The target is a glycosyltransferase subfamily 4-like N-terminal domain-containing protein from Cyanophyceae.

Target sequence: MSRKLLFISTPVGFLGSGDGGGVELTIYNLARTLNKQGYAVRVVAPEASQLHDIPLITIAGNAQISAQSQGREAPILMPENAVLANMWHYAQQVQNEYDLIVNFAYDWLPFYLTPFFATPVAHLVSMASVSLAMDHIIPGLPR

Starting minibinder: GVELLERWRDKAGNLRRIYFNSNSDSYLINVIPKDSRKRDIIIDLDNKTGSASLTITDEDDLDDQ

A model of the two together, with the target as the first chain:
């Protein structure tokens, strides 16, 4: 039985833009590697995204500014019609088709939504992405 | 390597685990719903080699706390 995985990409730019930095490469390499191992990985990403040989679901909405370009004390701001919110709304609608959801977005919204999911969620968080706004959401992480 | 830092059940009953991976300087935070089958999920990323892996272990007999 193949295991079905849904990756929720970064809301910063789009996959292929370079604006997401190393996260874009991480998403591709993990998805490609897992598909070779017999998983069924699909990636949810902003409109305009491209992935080579990996099933891609594109979602409309406004992109966010990278948390890495702002100081730790800067607020995490979500635009109107945010692509992050739209991607996670999609994830909620399709969650029963998947065995695991993997979050690559560093933002408060995915963490607040996680308790309402029936499908397991794994969040990947780079140390370089930790802001003060996230400290209360992810207790125990070094600052 | 990948090291388990903390595990607990949250107020909703979900099983949570935090791992740290020194090969990628990243955290993995797993949230397993209370009504789903117990499992451990490890994603290993290595910034030096660019390698990545996923391990899912069924954990009906995990005896942690």
């Amino acid at each position: 039985m193949s295991r079905k995985l849904l990756f929720i990409s970064t809301p910063v730019g789009f996959l292929g833009s370079g604006d997401g930095g190393g996260v874009e490469l991480t998403i591709y390499n993990l998805a490609r590697t897992l598909n070779k191992q017999g998983y069924a990985v699909r990636v949810v990403a902003p409109e305009a995204s491209q992935l080579h040989d990996i099933p891609l679901i594109t979602i409309a909405g406004n992109a966010q500014i990278s948390a890495q370009s702002q100081g730790r004390e800067a607020p995490i701001l979500m635009p109107e019609n945010a692509v992050l919110a739209n991607m996670w709304h999609y994830a909620q609608q399709v969650q029963n088709e998947y065995d695991l959801i993997v979050n690559f977005a560093y933002d408060w919204l995915p963490f607040y939504l996680t308790p309402f999911f029936a499908t397991p969620v794994a969040h990947l968080v780079s140390m370089a992405s930790v802001s003060l706004a996230m400290d209360h959401i992810i207790p125990g992480l070094p600052r | 390597g990948v090291e388990l830092l903390e595990r607990w059940r949250d107020k909703a009953g979900n099983l949570r685990r935090i791992y740290f991976n020194s090969n990628s300087d990243s955290y993995l935070i797993n949230v397993i719903p209370k009504d789903s089958r117990k499992r451990d999920i490890i994603i290993d990323l290595d910034n030096k080699t660019g390698s990545a892996s996923l391990t899912i272990t069924d954990e009906d007999d995990l005896d942690d706390q």

All structures and effects here are computed predictions, plausible but not verified by measurement.

## Variant 1: L28R, A52D

Binder Leu28, on strand 3, rests on target Leu124, and binder Ala52, on strand 5, on target Leu30. With these swaps, the binder is predicted to bind far less strongly than the template (the best design so far, here the starting one). No reliable complex emerges, probably because leucine surfaces offer the new charges nothing to pair with.

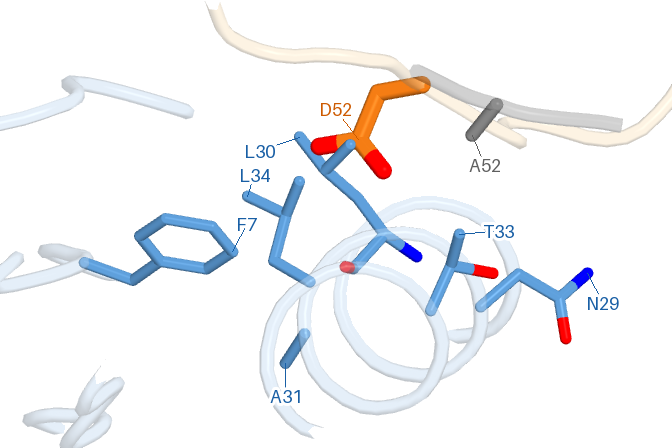
A52D overlaid on the template's pose near target Leu30, Thr33 and Leu34, with the old side chain gray, the new orange and target residues blue. In every panel, a dashed line is a polar contact in that particular model; some don't hold up in repeat predictions, and the text doesn't count them.

## Variant 2: I56Y, D58E

On binder strand 5, Ile56 lies against target Arg3 and makes a backbone hydrogen bond to it, while Asp58 only grazes it. The variant loses much of its predicted affinity and has no dependable placement. Tyrosine may be too bulky here, though either swap could be responsible.

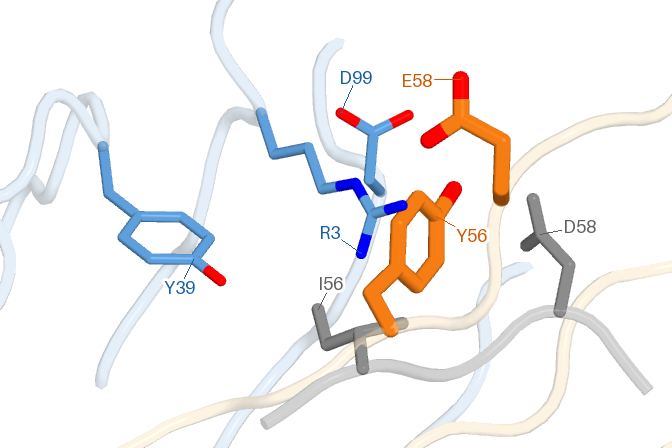
I56Y and D58E overlaid on the template's pose near target Arg3, Tyr39 and Asp99.

## Variant 3: N14Y, D25L, V31I

Binder Asn14, on strand 2, brushes target Pro115. On strand 3, Asp25 and Val31 pair backbones with target Met127 and Val121, and Val31 also touches target Thr114. Predicted affinity goes down. The strand 3 contacts survive, and the new tyrosine hydrogen-bonds to the backbone of target Pro115 and Phe117, so the contacts don't explain the loss.

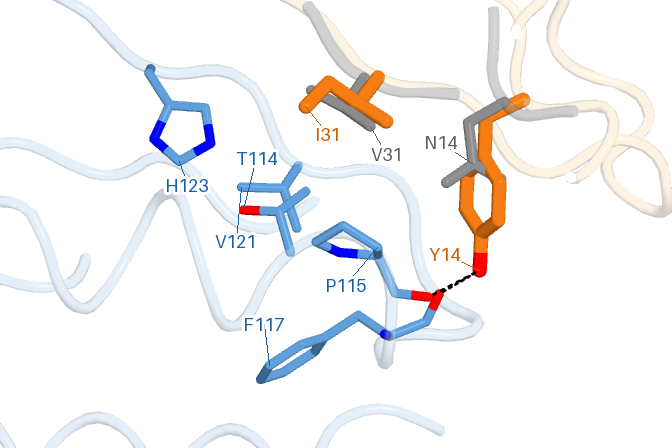
V31I and N14Y with target Thr114, Pro115, Phe117 and Val121.

## Variant 4: K11R, I29F, G50D

Binder Lys11, in a loop, has no lasting contact, and Gly50, on strand 5, skims target Asn29. Binder Ile29, on strand 3, sits against target Phe111, His123 and Ile138, pairing backbones with His123. This variant should bind more strongly, by prediction, and becomes the template.

Phe29 keeps those contacts and adds target Val125 and Leu141, suggesting that the ring fills this hydrophobic patch better. Binder Arg11 pairs backbones with target Arg143, Glu6 forms a salt bridge to that arginine, and Trp8 and Arg16 engage target Pro142. Asp50 stays peripheral. No single swap can take the credit.

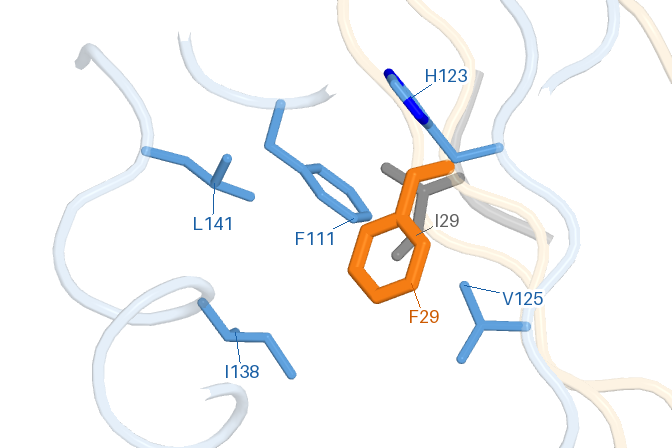
I29F among target Phe111, His123, Val125, Ile138 and Leu141.

## Variant 5: S26A, Y27F

On binder strand 3, Ser26 lightly touches target Leu124 through Met127. Binder Tyr27 pairs backbones with target Val125 and leans on target Met127 and Val130. The variant roughly keeps its predicted affinity, and the template stays. Only the Val130 contact goes, so both hydroxyls look dispensable.

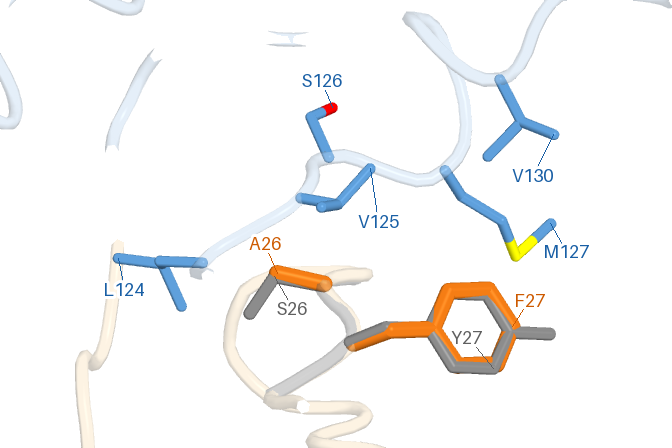
Y27F and S26A beside target Leu124, Val125, Met127 and Val130.

## Variant 6: W8L, I56E

Binder Trp8, on strand 1, covers target Leu141 and Arg143 and hydrogen-bonds to the backbone of target Pro142. Binder Ile56 lies against target Arg3. Predicted affinity drops sharply, with no credible complex. Leucine lacks tryptophan's broad ring and hydrogen-bond donor, and a glutamate near Arg3 apparently doesn't compensate, or may itself hurt.

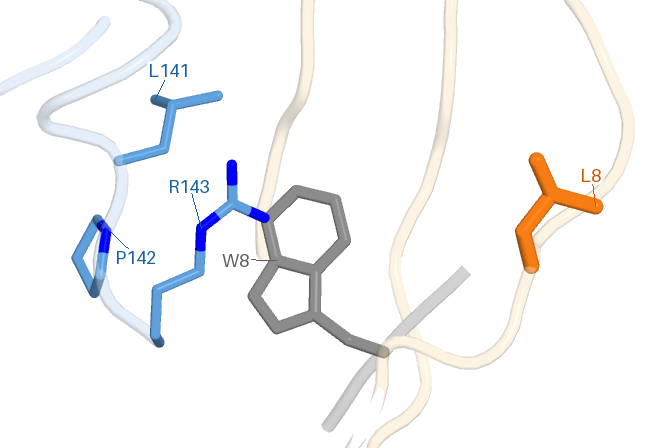
W8L overlaid on the template's pose by target Leu141, Pro142 and Arg143.

## Variant 7: R11P, I18F, K38R

Binder Arg11 pairs backbones with target Arg143, Ile18 on strand 2 grazes target Leu141, and loop residue Lys38 rests on target Asp99. These swaps give weaker predicted binding. Arg38 gains a salt bridge to Asp99, but Phe18 finds no partner and binder Phe29 loses target Val125. Pro11 touches Arg143 without the backbone bond, plausibly because proline has no amide hydrogen.

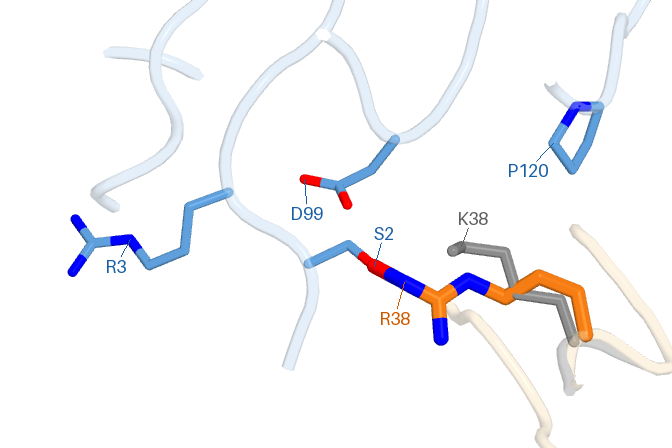
K38R near target Asp99 and Pro120.

## Variant 8: E6S, S26I

Binder Glu6, on strand 1, forms a salt bridge with target Arg143, and binder Ser26 skims the target's strand. The variant loses predicted affinity. Ile26 now meets target Leu124, but Ser6 reaches nothing, and binder Trp8 and Arg16 both lose contacts around target Pro142. The salt bridge may help hold that whole segment in place.

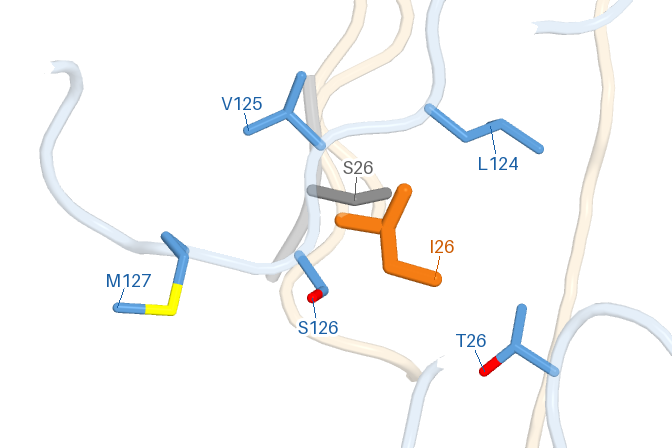
S26I beside target Leu124, Val125, Ser126 and Met127.

## Variant 9: E6A, R11K, D50G

Binder Glu6 and Arg11 both hold target Arg143, while binder Asp50 brushes target Asn29 and Thr33. Predicted affinity falls steeply, and the placement is unreliable. Two swaps merely restore starting residues, which makes the loss of Glu6's charge a suspect, though it isn't isolated.

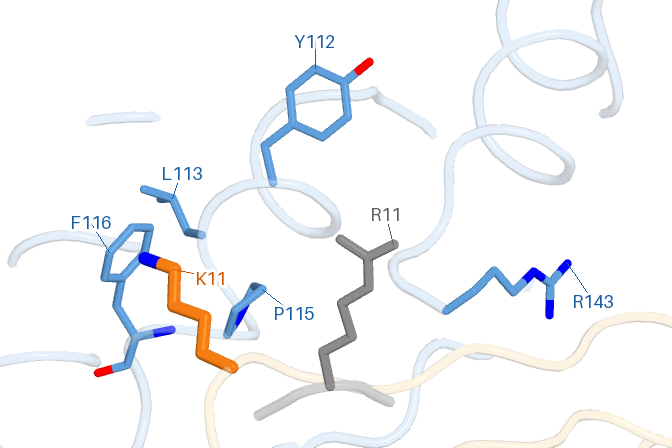
R11K overlaid on the template's pose near target Pro115, Phe116 and Arg143.

## Variant 10: E6Y, D25H, P33I

Binder Glu6 pairs with target Arg143 and Asp25 with the backbone of target Met127. Binder Pro33, just past strand 3, nestles against target Ala118, Thr119 and Pro120. Expect much weaker binding here, as no convincing complex forms. Tyrosine cannot make the salt bridge, and losing proline may loosen the loop.

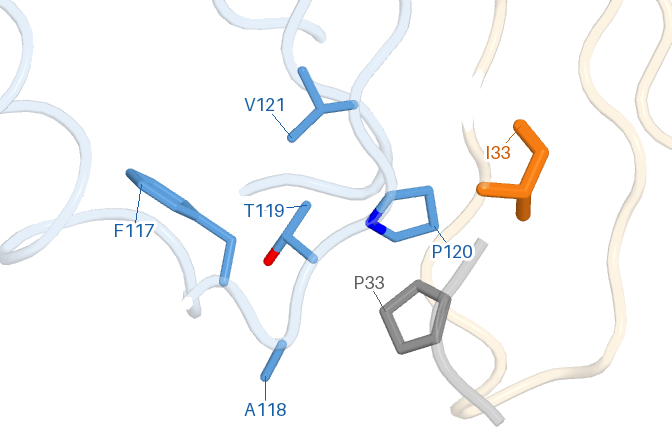
P33I overlaid on the template's pose by target Ala118, Thr119 and Pro120.

## Variant 11: P33L, K38H, I56Q

Binder Pro33 meets the target's Ala118–Pro120 loop, Lys38 its Asp99, and Ile56 its Arg3. The variant suffers a large predicted loss and has no settled position. Proline's compact ring may matter, but the other swaps cloud that reading.

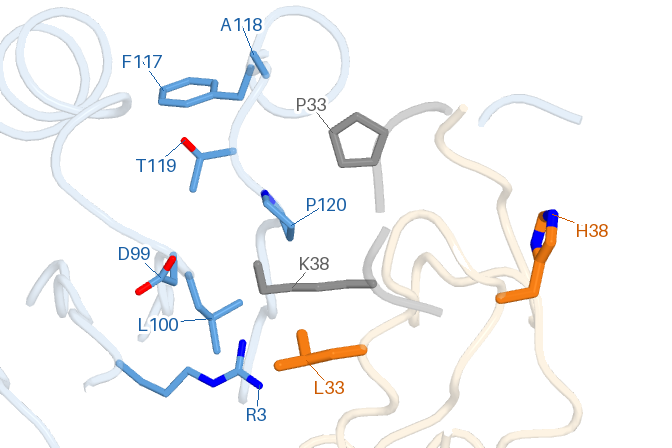
P33L and K38H overlaid on the template's pose near target Asp99, Ala118, Thr119 and Pro120.

## Variant 12: R11T, I56Q

Binder Arg11 bonds to the backbone of target Arg143, and binder Ile56 lies along target Arg3. Predicted affinity is far lower. Both replacements only graze their arginines, and binder Leu54 loses a backbone hydrogen bond to target Tyr39. Isoleucine's branched, strand-favoring side chain may help keep strand 5 seated.

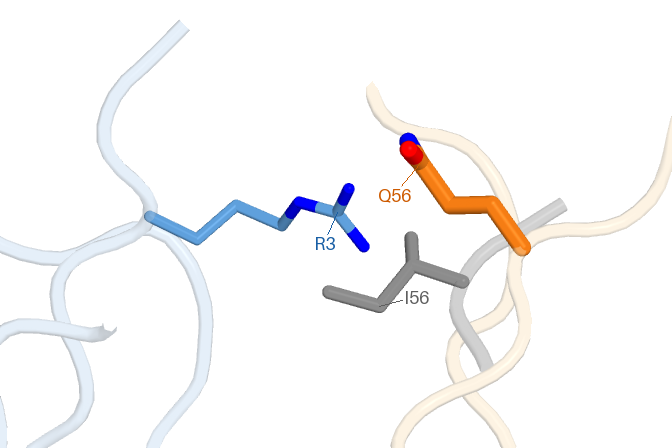
I56Q beside target Arg3.

## Variant 13: K38I, L45H

Binder Lys38 rests on target Asp99, and Leu45, on binder strand 4, on target Leu30. With both swaps, binding is predicted to be stronger, and this becomes the template.

Ile38 makes little contact, whereas His45 touches target Thr26, Leu30 and Leu124. Nearby, binder Asn47 now meets target Leu25 and hydrogen-bonds to target Thr26 and Asn29. A polar ring may suit this partly polar helix face, although neither swap is tested alone.

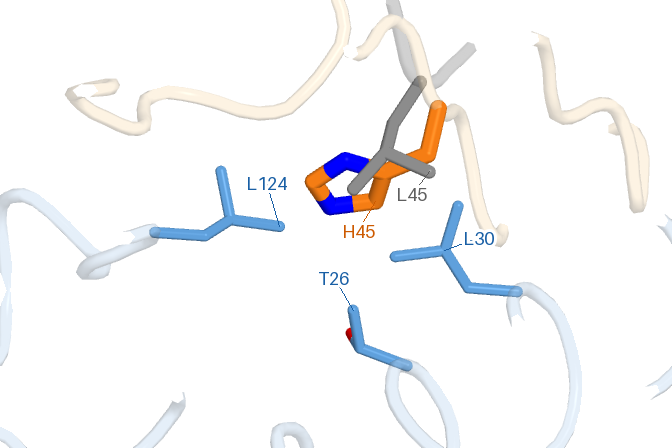
L45H with target Thr26, Leu30 and Leu124.

## Variant 14: D10L, F29L, D58Y

Binder Asp10, on strand 1, touches target Pro142 and Arg143. Binder Phe29 fills the patch around target Phe111, and binder Asp58 now forms a salt bridge with target Arg3. The variant loses affinity heavily in the prediction, with no trustworthy complex. Removing two acids beside arginines and shrinking the central ring could each contribute.

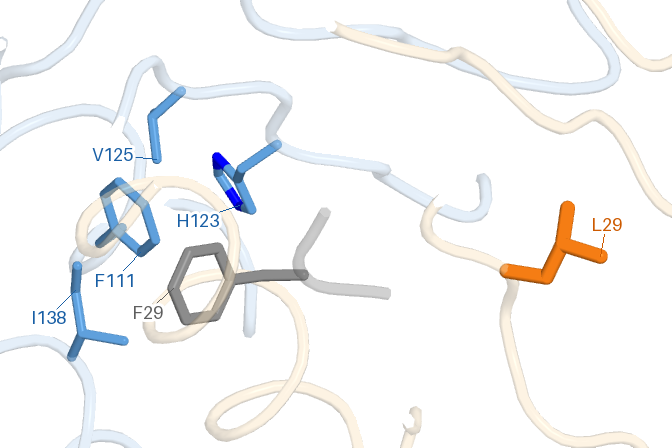
F29L overlaid on the template's pose among target Phe111, His123, Val125 and Ile138.

## Variant 15: I32Y, L54W

Binder Ile32, on strand 3, sits on target Pro120. Binder Leu54, on strand 5, fits against target Leu5, Leu34 and Tyr39. Predicted affinity plunges, and the binder's placement is uncertain. One or both rings are probably too large for the space.

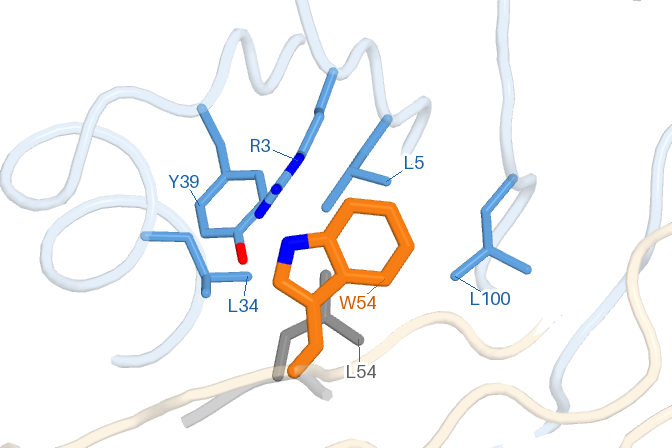
L54W among target Leu5, Leu34, Tyr39 and Leu100.

## Variant 16: R16Y, L28V

Binder Arg16, on strand 2, touches target Pro142, and binder Leu28 touches target Leu124. This variant is expected to bind about as strongly, so the template stays. Tyr16 adds target Leu141 and Val28 retains Leu124, suggesting some latitude at both positions.

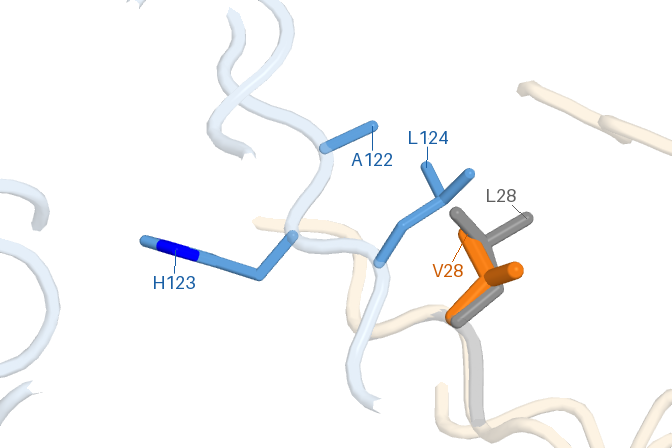
L28V beside target Ala122, His123 and Leu124.

## Variant 17: R11K, R17S

Binder Arg11 pairs backbones with target Arg143, while binder Arg17, on strand 2, has no lasting contact. The variant gains predicted affinity and becomes the template. Lys11 keeps the backbone bond, Ser17 touches nothing steadily, and binder Leu28 adds target Ala122, which hardly explains the gain. Still, R11K alone now looks unlikely to account for variant 9.

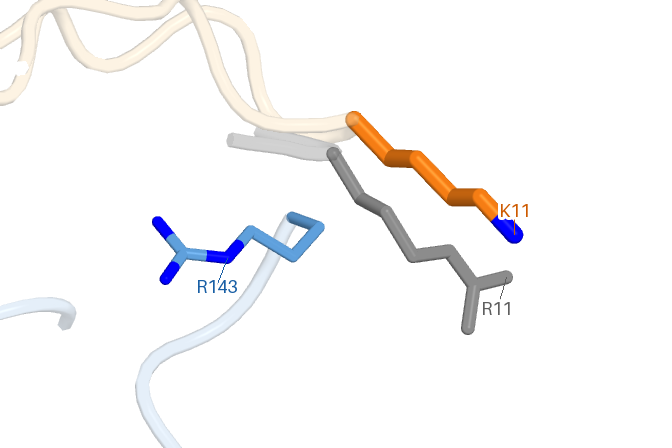
R11K beside target Arg143.

## The resulting design

Variant 17 is the best overall, with a confidently modelled interface and far stronger predicted binding than the start. It carries R17S, I29F, K38I, L45H and G50D, with position 11 back to lysine.

Final sequence: GVELLERWRDKAGNLRSIYFNSNSDSYLFNVIPKDSRIRDIIIDHDNKTDSASLTITDEDDLDDQ

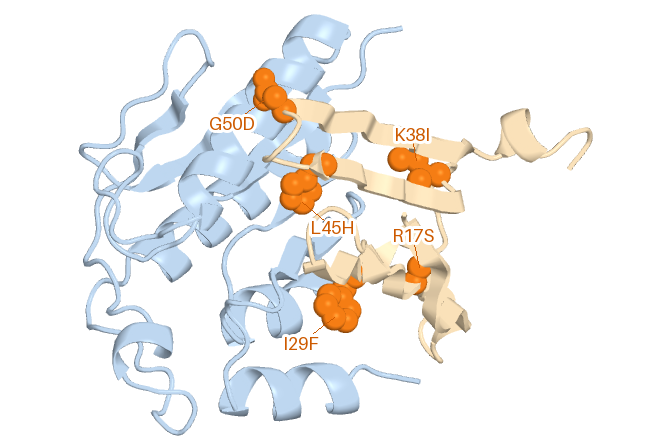
The final complex, with the target pale blue, the binder pale orange and side chains that differ from the start as orange spheres.

The predictions favor a binder whose strand 3 pairs backbones with target Val121, His123, Val125 and Met127. On that strand, they favor phenylalanine at 29 for the hydrophobic patch, an aromatic at 27 and an aliphatic at 28, with proline at 33 just beyond. Along the target's helix, they favor binder His45 and Asn47 at the polar end, and small Ala52 and medium-sized Leu54 against the leucines.

At the edges, the favored design sets acids against target arginines: binder Glu6 with Arg143, Asp58 with Arg3 and, in the final model, Asp50 with Arg32. Binder Trp8 and the backbone at 11 also hold the Arg143 end, and Ile56 lies along Arg3.

The predictions argue against charges facing the target's leucines, bulky rings at binder 32 and 54, and replacing binder Glu6, Pro33 or Ile56. Every variant combines swaps, so these preferences for individual positions remain inferences.